# Designing a nanobody against a DsbD N-terminal domain-containing protein

The target was a thiol:disulfide interchange protein DsbD N-terminal domain-containing protein from Bacteroidota.

Target sequence: MRVLLLLLLLPVLSAKAQSTFDKKIEAAARTLSCALPDEREPVTLNAMLVNEKDSIAVIVKAALAPGWHIYQYVPQNLPYIPIDHVLQLPKSITAVGGWIKTDPASSANDPGVLIYENEAVFIHKALRIENNGKDTIVAGLYYQTCNLRQCLPPVEKTFNLVPGK

Starting nanobody, numbered sequentially along the chain: EVQLLESGGGEVQPGGSLRLSCAASGFTFSKYFMSWYRQAPGKQREWVSVINPVGSTLYAESVKGRFTISRDNAKNTLYLQMSSLRAEDTAVYYCAKLRLPGENSRDYWGQGTLVTVKP

Predicted starting complex, target first:
Amino acid sequence: MRVLLLLLLLPVLSAKAQSTFDKKIEAAARTLSCALPDEREPVTLNAMLVNEKDSIAVIVKAALAPGWHIYQYVPQNLPYIPIDHVLQLPKSITAVGGWIKTDPASSANDPGVLIYENEAVFIHKALRIENNGKDTIVAGLYYQTCNLRQCLPPVEKTFNLVPGK
Amino acid sequence: EVQLLESGGGEVQPGGSLRLSCAASGFTFSKYFMSWYRQAPGKQREWVSVINPVGSTLYAESVKGRFTISRDNAKNTLYLQMSSLRAEDTAVYYCAKLRLPGENSRDYWGQGTLVTVKP
């Protein structure tokens, strides 16, 4: 029956394998490690690039000490400072799409607040449109971290990343 | 150009009070989180308090209950009312403008005003 065959083909044709580049990004994000956070430095970051030909992905990862969190979203009535992403691309590299982010959790103590605990990963794709051999990408995070007793001041941490040839 | 001009510092006895002011210009003051920091000689800069655009506040534990941050958006002015002052509050106090998310910018500090609490 033509209608049944079309319905079967549509679901099968819509199913597609994840790209090699996307698989490479996911593997890199899993294995990228951060220095162990502690009471003196409750949030540690690391960053890397993944590239395949002219396709680039910037990966920023945060690790948080137990009981510490950073803010993905804060309602206007609360004074906490949400994260902001740092991404500086040279003219030879253009951003593609937006940030892909770990899903945040609801704060148990502050209704309407979204937080990251333990670990968060942030990914941004880009396209190399010229190969100058000397390009540098700056990536990082601006964040305020708190636990149940105190908040620390907001800080920015960044990394200089050089794409491969 | 962002400008932040602190005033109101001086010498005070323990248990005394001071009010600091910060005159702001070069940006839309009412849109930004504003903050006070302080730096004692030989110490790292320490956060004191923050106030958001609608007046919600957060304090460092060391000043909670003694210091009150406030803002007047019509006058583009940030304030810090300090009471029950102690020797450990002696520092240069800095007004700060905090970045907005997505600005790809930095925080700005003023020149500071010295507060001395005599032992």
């Amino acid at each position: 029956m033509r209608v049944l065959l079309l319905l079967l083909l549509l679901p099968v044709l819509s199913a597609k394998a994840q790209s090699t580049f996307d698989k490479k990004i996911e593997a890199a994000a899993r294995t990228l490690s951060c220095a162990l956070p502690d009471e003196r430095e409750p949030v540690t970051l690391n960053a890397m690039l993944v590239n395949e030909k002219d396709s680039i992905a910037v990966i920023v990862k945060a690790a948080l000490a137990p009981g510490w969190h950073i803010y993905q979203y804060v309602p206007q009535n609360l004074p906490y400072i949400p994260i902001d992403h740092v991404l500086q691309l040279p003219k030879s590299i253009t951003a593609v799409g937006g940030w892909i982010k770990t899903d945040p959790a609801s704060s148990a103590n502050d209704p309407g607040v979204l937080i990251y605990e333990n670990e968060a990963v942030f990914i941004h794709k880009a396209l190399r449109i010229e190969n100058n051999g000397k390009d540098t990408i700056v990536a990082g995070l601006y964040y305020q971290t708190c636990n149940l007793r105190q908040c620390l001041p907001p800080v920015e941490k960044t990394f200089n990343l050089v794409p491969g040839k | 150009e962002v400008q932040l001009l602190e005033s109101g510092g001086g010498e005070v006895q323990p248990g005394g009070s001071l009010r600091l002011s910060c005159a702001a210009s070069g940006f839309t003051f009412s849109k930004y989180f504003m903050s006070w920091y302080r730096q004692a000689p030989g110490k790292q800069r320490e956060w004191v308090s923050v106030i958001n655009p609608v007046g919600s506040t957060l304090y460092a534990e060391s000043v909670k209950g003694r210091f009150t941050i406030s803002r007047d958006n019509a006058k583009n002015t940030l304030y810090l009312q300090m009471s029950s002052l102690r020797a450990e509050d002696t520092a240069v106090y800095y007004c700060a403008k905090l970045r907005l998310p997505g600005e790809n910018s930095r925080d700005y500090w003023g020149q500071g005003t010295l507060v001395t609490v005599k032992p």

All structures and binding effects were computed with a model, not measured.

## 1. Thr57Ala

Introducing Thr57Ala into the binder raised its predicted affinity for the target, and this mutant became the running best. In CDR2, threonine had only grazed target Pro79, and alanine did the same, so the hydroxyl and extra methyl group seemed dispensable. The new contact appeared in CDR3, where binder Arg99 gained a salt bridge to target Asp84. That pairing may explain the gain, although the local contacts did not show how it arose.

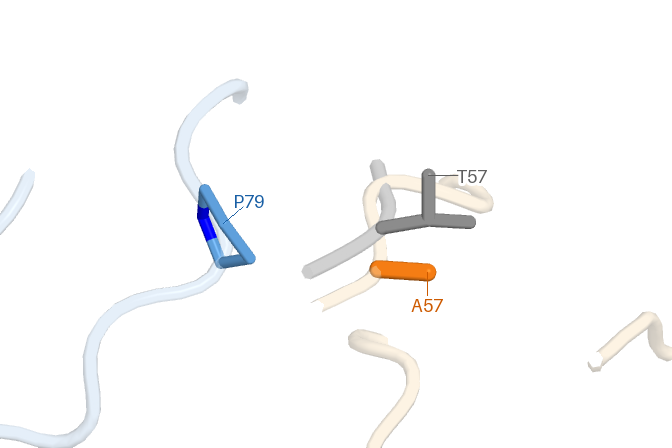
Thr57Ala is shown beside target Pro79, with the old side chain in gray, the new one in orange and the target in blue. Dashes in these pictures mark polar contacts in a single prediction; the text goes by what most predictions agree on, which may be fewer bonds.

## 2. Pro101Tyr

For Pro101Tyr, the model predicted impaired binding, and the change was dropped. The CDR3 proline had rested against target Asp84, while tyrosine reached both Asp84 and Ile83. Wider contact thus brought no benefit, perhaps because a bulky, neutral ring was a poor neighbor for a carboxylate.

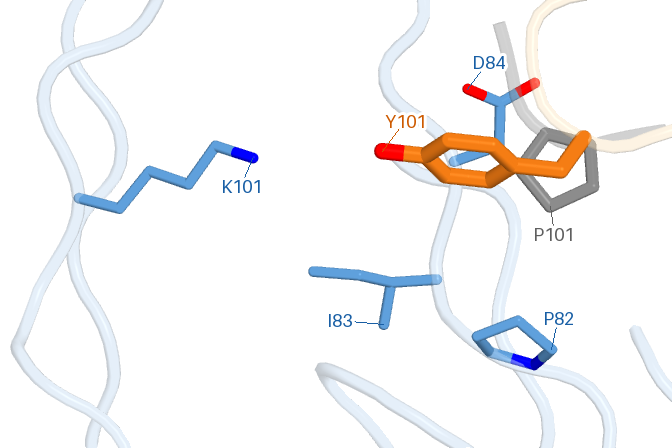
The binder's Pro101Tyr change is shown with target Pro82, Ile83 and Asp84.

## 3. Ser56Asp

The Ser56Asp mutant was predicted to bind far more weakly than the running best and was discarded. The CDR2 serine had formed a hydrogen bond to the backbone of target Asn77 and lain against Pro79. With aspartate, the model could not place the binder reliably. A hydroxyl can donate a hydrogen bond and a carboxylate cannot, so the change may have cost that bond while pressing a charge against the target loop.

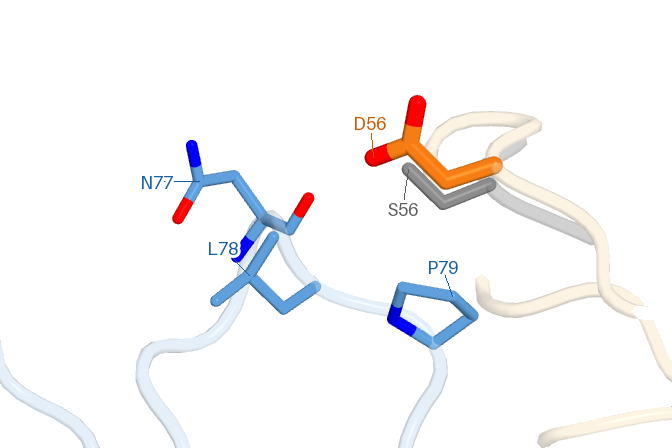
Ser56Asp is shown with target Asn77, Leu78 and Pro79.

## 4. Leu58Pro

Carrying Leu58Pro, the binder was expected to attach much less firmly, so leucine stayed. This CDR2 side chain had nestled against target Pro79, Tyr80 and Cys151, whereas the mutant had no dependable binding geometry. Proline probably covered less of this hydrophobic patch, and its constrained backbone, which lacks an amide hydrogen, may also have distorted CDR2.

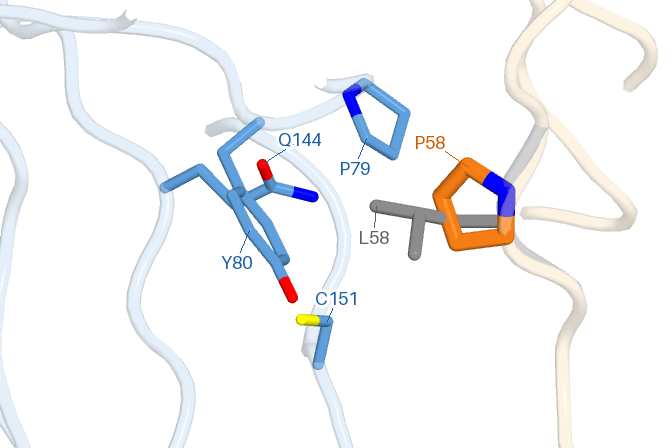
Leu58Pro is laid onto the earlier design's pose, with target Pro79, Tyr80, Gln144 and Cys151.

## 5. Asn52Val

With Asn52Val, predicted affinity decreased sharply, and the running best stood. The CDR2 asparagine had hydrogen-bonded to the backbone of target Gln76 and Leu78 while touching Pro79. The valine mutant yielded no trustworthy complex. Valine's side chain cannot form hydrogen bonds, which suggested that polar recognition of the target's backbone helped anchor the binder.

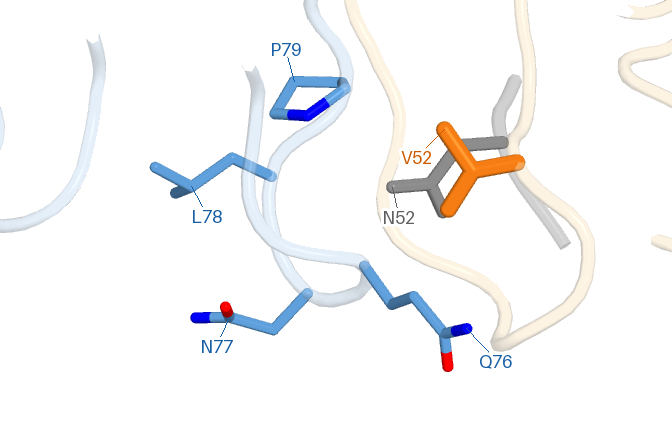
Asn52Val is shown with target Gln76, Asn77, Leu78 and Pro79.

## 6. Leu98Ile

Introducing Leu98Ile lowered the binder's computed affinity, and the change was not kept. In CDR3, leucine had brushed target Ile81, Tyr142 and Pro154, and isoleucine retained only the light contacts with Ile81 and Tyr142. So faint a loss hardly explained the result. Isoleucine branches closer to the backbone and may have suited the shape of CDR3 less well.

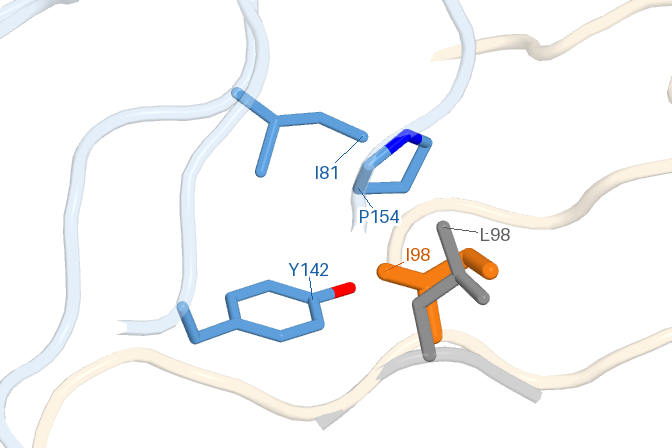
Leu98Ile is shown with target Ile81, Tyr142 and Pro154.

## 7. Arg99Lys

The model indicated impaired binding for Arg99Lys, so arginine remained. At this CDR3 position, both residues formed salt bridges with target Asp84 and Glu156 and leaned on Tyr142, so their contacts did not distinguish them. Arginine's broad, flat guanidinium group may have spanned the carboxylates and met the aromatic ring better than lysine's compact amino group.

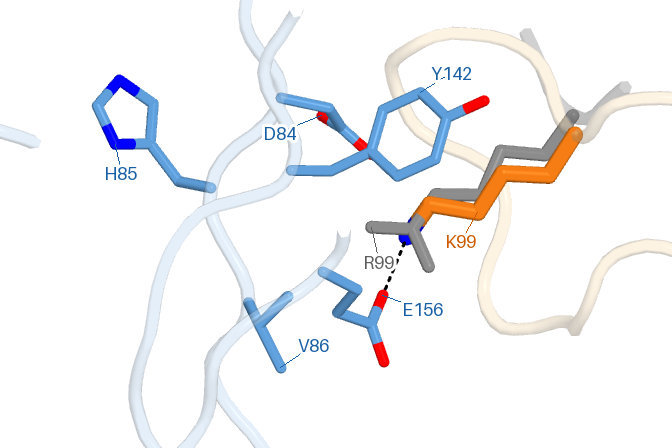
Arg99Lys is shown with target Asp84, Tyr142 and Glu156 among the surrounding residues.

## 8. Asp107Ser

On evaluation, Asp107Ser was predicted to bind more weakly than the running best and was set aside. The CDR3 aspartate had sat against target Tyr142, whereas serine made no lasting contact with the target. Serine was probably too short to reach the ring, though losing the charge could also have affected CDR3 itself.

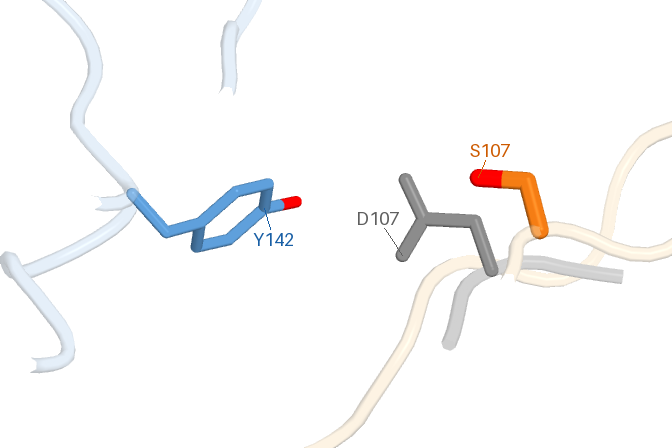
Asp107Ser is shown beside target Tyr142.

## 9. Pro101Lys

Carrying Pro101Lys, the binder was predicted to attach more firmly, and the change joined Thr57Ala in the running best. Like proline, lysine lay against target Asp84, and no salt bridge was evident. A positive, flexible side chain may nevertheless have complemented this acidic spot, which would also fit the poorer result with neutral tyrosine.

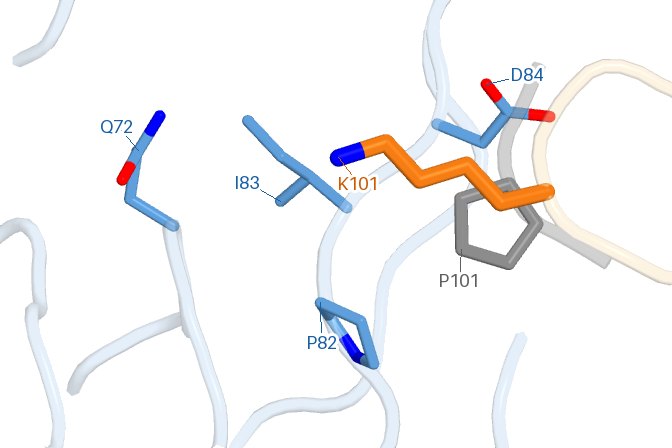
Pro101Lys is shown with target Gln72, Pro82, Ile83 and Asp84.

## 10. Arg99Phe

With Arg99Phe, expected affinity fell steeply, and the mutant was rejected. Arginine had linked target Asp84 and Glu156 while contacting Tyr142, but with phenylalanine the binder's placement became uncertain. An aromatic ring can pack with tyrosine but cannot form salt bridges. Together with the milder loss for lysine, this suggested that position 99 needed positive charge first and arginine's shape second.

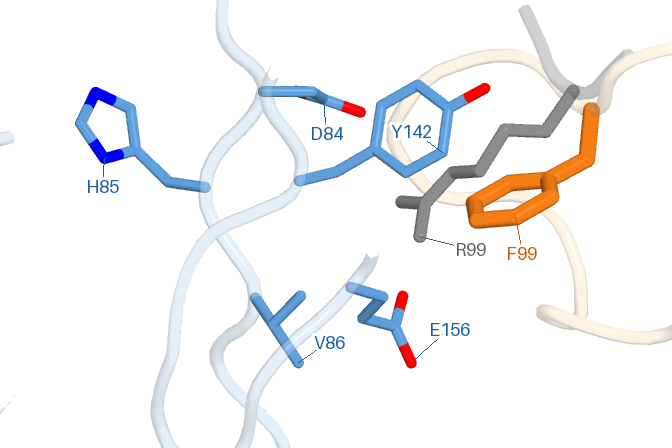
Arg99Phe is laid onto the earlier design's pose, with target residues including Asp84, Tyr142 and Glu156.

## 11. Lys101Arg

Introducing Lys101Arg kept predicted affinity about the same, so the running best retained lysine. Arginine preserved the contact with target Asp84, reached Pro82 and hydrogen-bonded to the backbone of Gln72. These additions brought no clear advantage, consistent with the shared positive charge being what mattered at this CDR3 position.

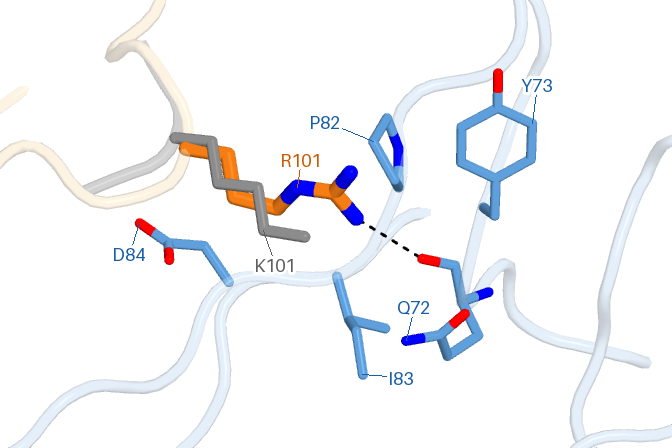
Lys101Arg is shown with target Gln72, Pro82 and Asp84 among the nearby residues.

## 12. Phe33Ile

Modelling Phe33Ile pointed to impaired binding, and phenylalanine was retained. Its ring, in CDR1, had covered target Pro79, Tyr80 and Ile81, while isoleucine met only Ile81. Binder Asn52 also lost its contact with target Pro79. Hydrophobicity alone seemed insufficient, and the broad ring may have both spanned the target loop and helped seat CDR2.

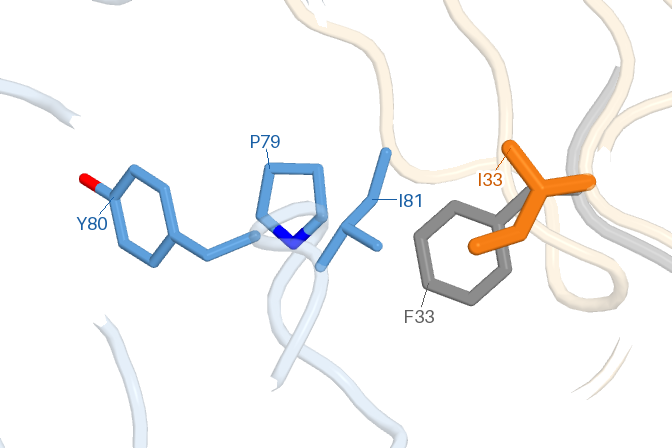
Phe33Ile is shown with target Pro79, Tyr80 and Ile81.

## 13. Asn52Tyr

The Asn52Tyr mutant was computed to bind far more weakly than the running best and went no further. Asparagine had held the backbone of target Gln76 and Leu78 and touched Pro79, whereas tyrosine left no convincing bound arrangement. Its hydroxyl probably lay too far out to recreate those hydrogen bonds. With valine also strongly disfavored, the site appeared to need both compactness and polarity.

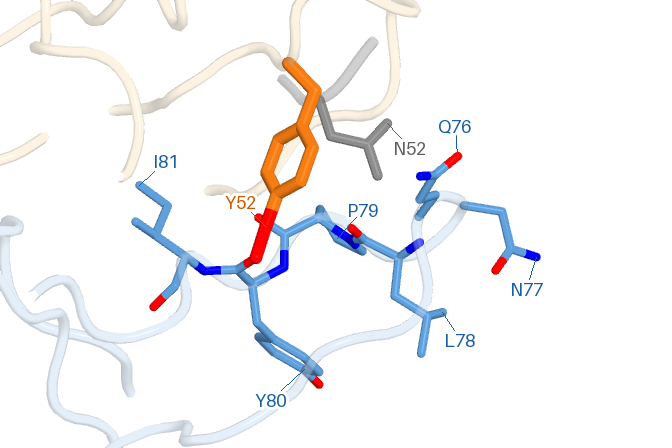
Asn52Tyr is shown with target residues Gln76 through Ile81.

## 14. Gly102Arg

Carrying Gly102Arg, the binder was expected to attach less firmly, so glycine stayed. Both residues hydrogen-bonded to target Asp84 through their own backbone, and the contacts left the loss unexplained. Glycine may have allowed a CDR3 conformation that was less comfortable for arginine. Positive charge near target Asp84 was evidently not favored at every position.

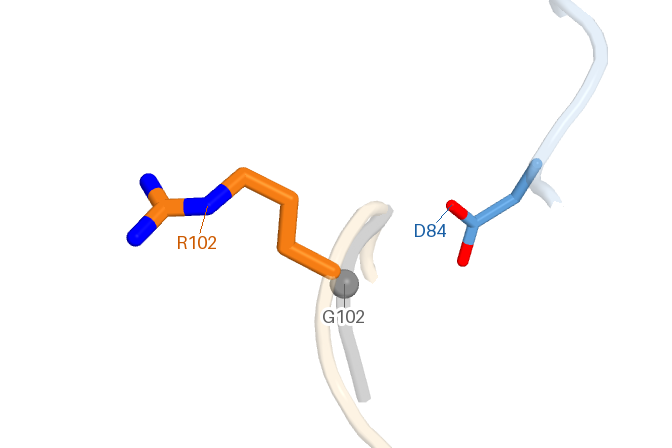
Gly102Arg is shown beside target Asp84.

## 15. Val50Leu

With Val50Leu, predicted affinity increased, and this mutant became the running best. The CDR2 valine had only skimmed target Ile81, while leucine lightly touched Pro79, Ile81, Gln144 and Pro154. In the binder's framework, Trp47 gained contact with target Leu152, and Glu61 with target Gln150. The longer side chain may have filled spare space and helped the framework settle against the target.

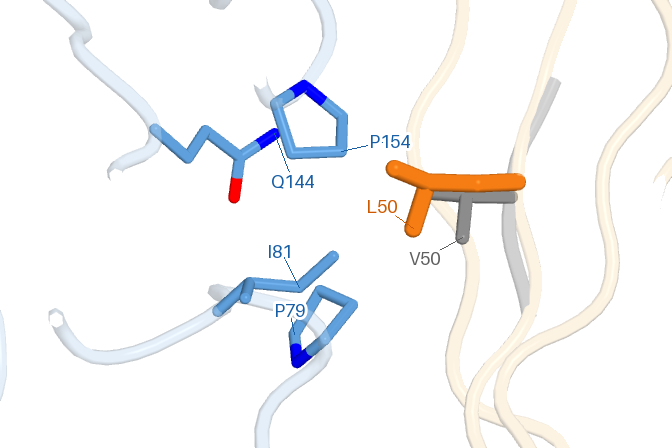
Val50Leu is shown with target Pro79, Ile81, Gln144 and Pro154.

## The final design and the target's preferences

The best design overall combined Val50Leu, Thr57Ala and Pro101Lys. It was predicted to bind far more strongly than the starting nanobody, and its interface was modelled with confidence.

Final sequence: EVQLLESGGGEVQPGGSLRLSCAASGFTFSKYFMSWYRQAPGKQREWVSLINPVGSALYAESVKGRFTISRDNAKNTLYLQMSSLRAEDTAVYYCAKLRLKGENSRDYWGQGTLVTVKP

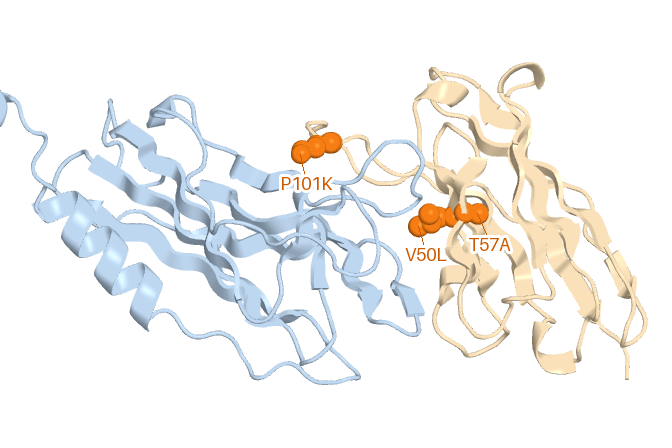
The whole final complex is shown with the target in pale blue, the binder in pale orange and the side chains that differ from the start as orange spheres.

Along the target loop from Gln76 to Ile81, the predictions favored compact hydrogen-bonding residues alongside hydrophobic ones. Binder Asn52 and Ser56 engaged the loop's backbone, while aromatic Phe33 and aliphatic Leu58 covered its side chains. Nearby in the binder, leucine was preferred to valine at position 50, and alanine to threonine at 57.

Around target Asp84, Tyr142 and Glu156, the predictions favored well-placed positive charge in CDR3: arginine at 99, and lysine or arginine at 101. They also favored keeping binder Leu98, Gly102 and Asp107. Binder Trp47 and Glu61 extended the final interface, as did a hydrogen bond from binder Asn104 to target Gln88, but none of these positions was varied.

The predictions argued most strongly against valine or tyrosine at binder position 52, aspartate at 56, proline at 58 and an uncharged ring at 99. Even conservative substitutions at 98 and 99 were disfavored, so the fit appeared to depend on side-chain shape as well as chemical class.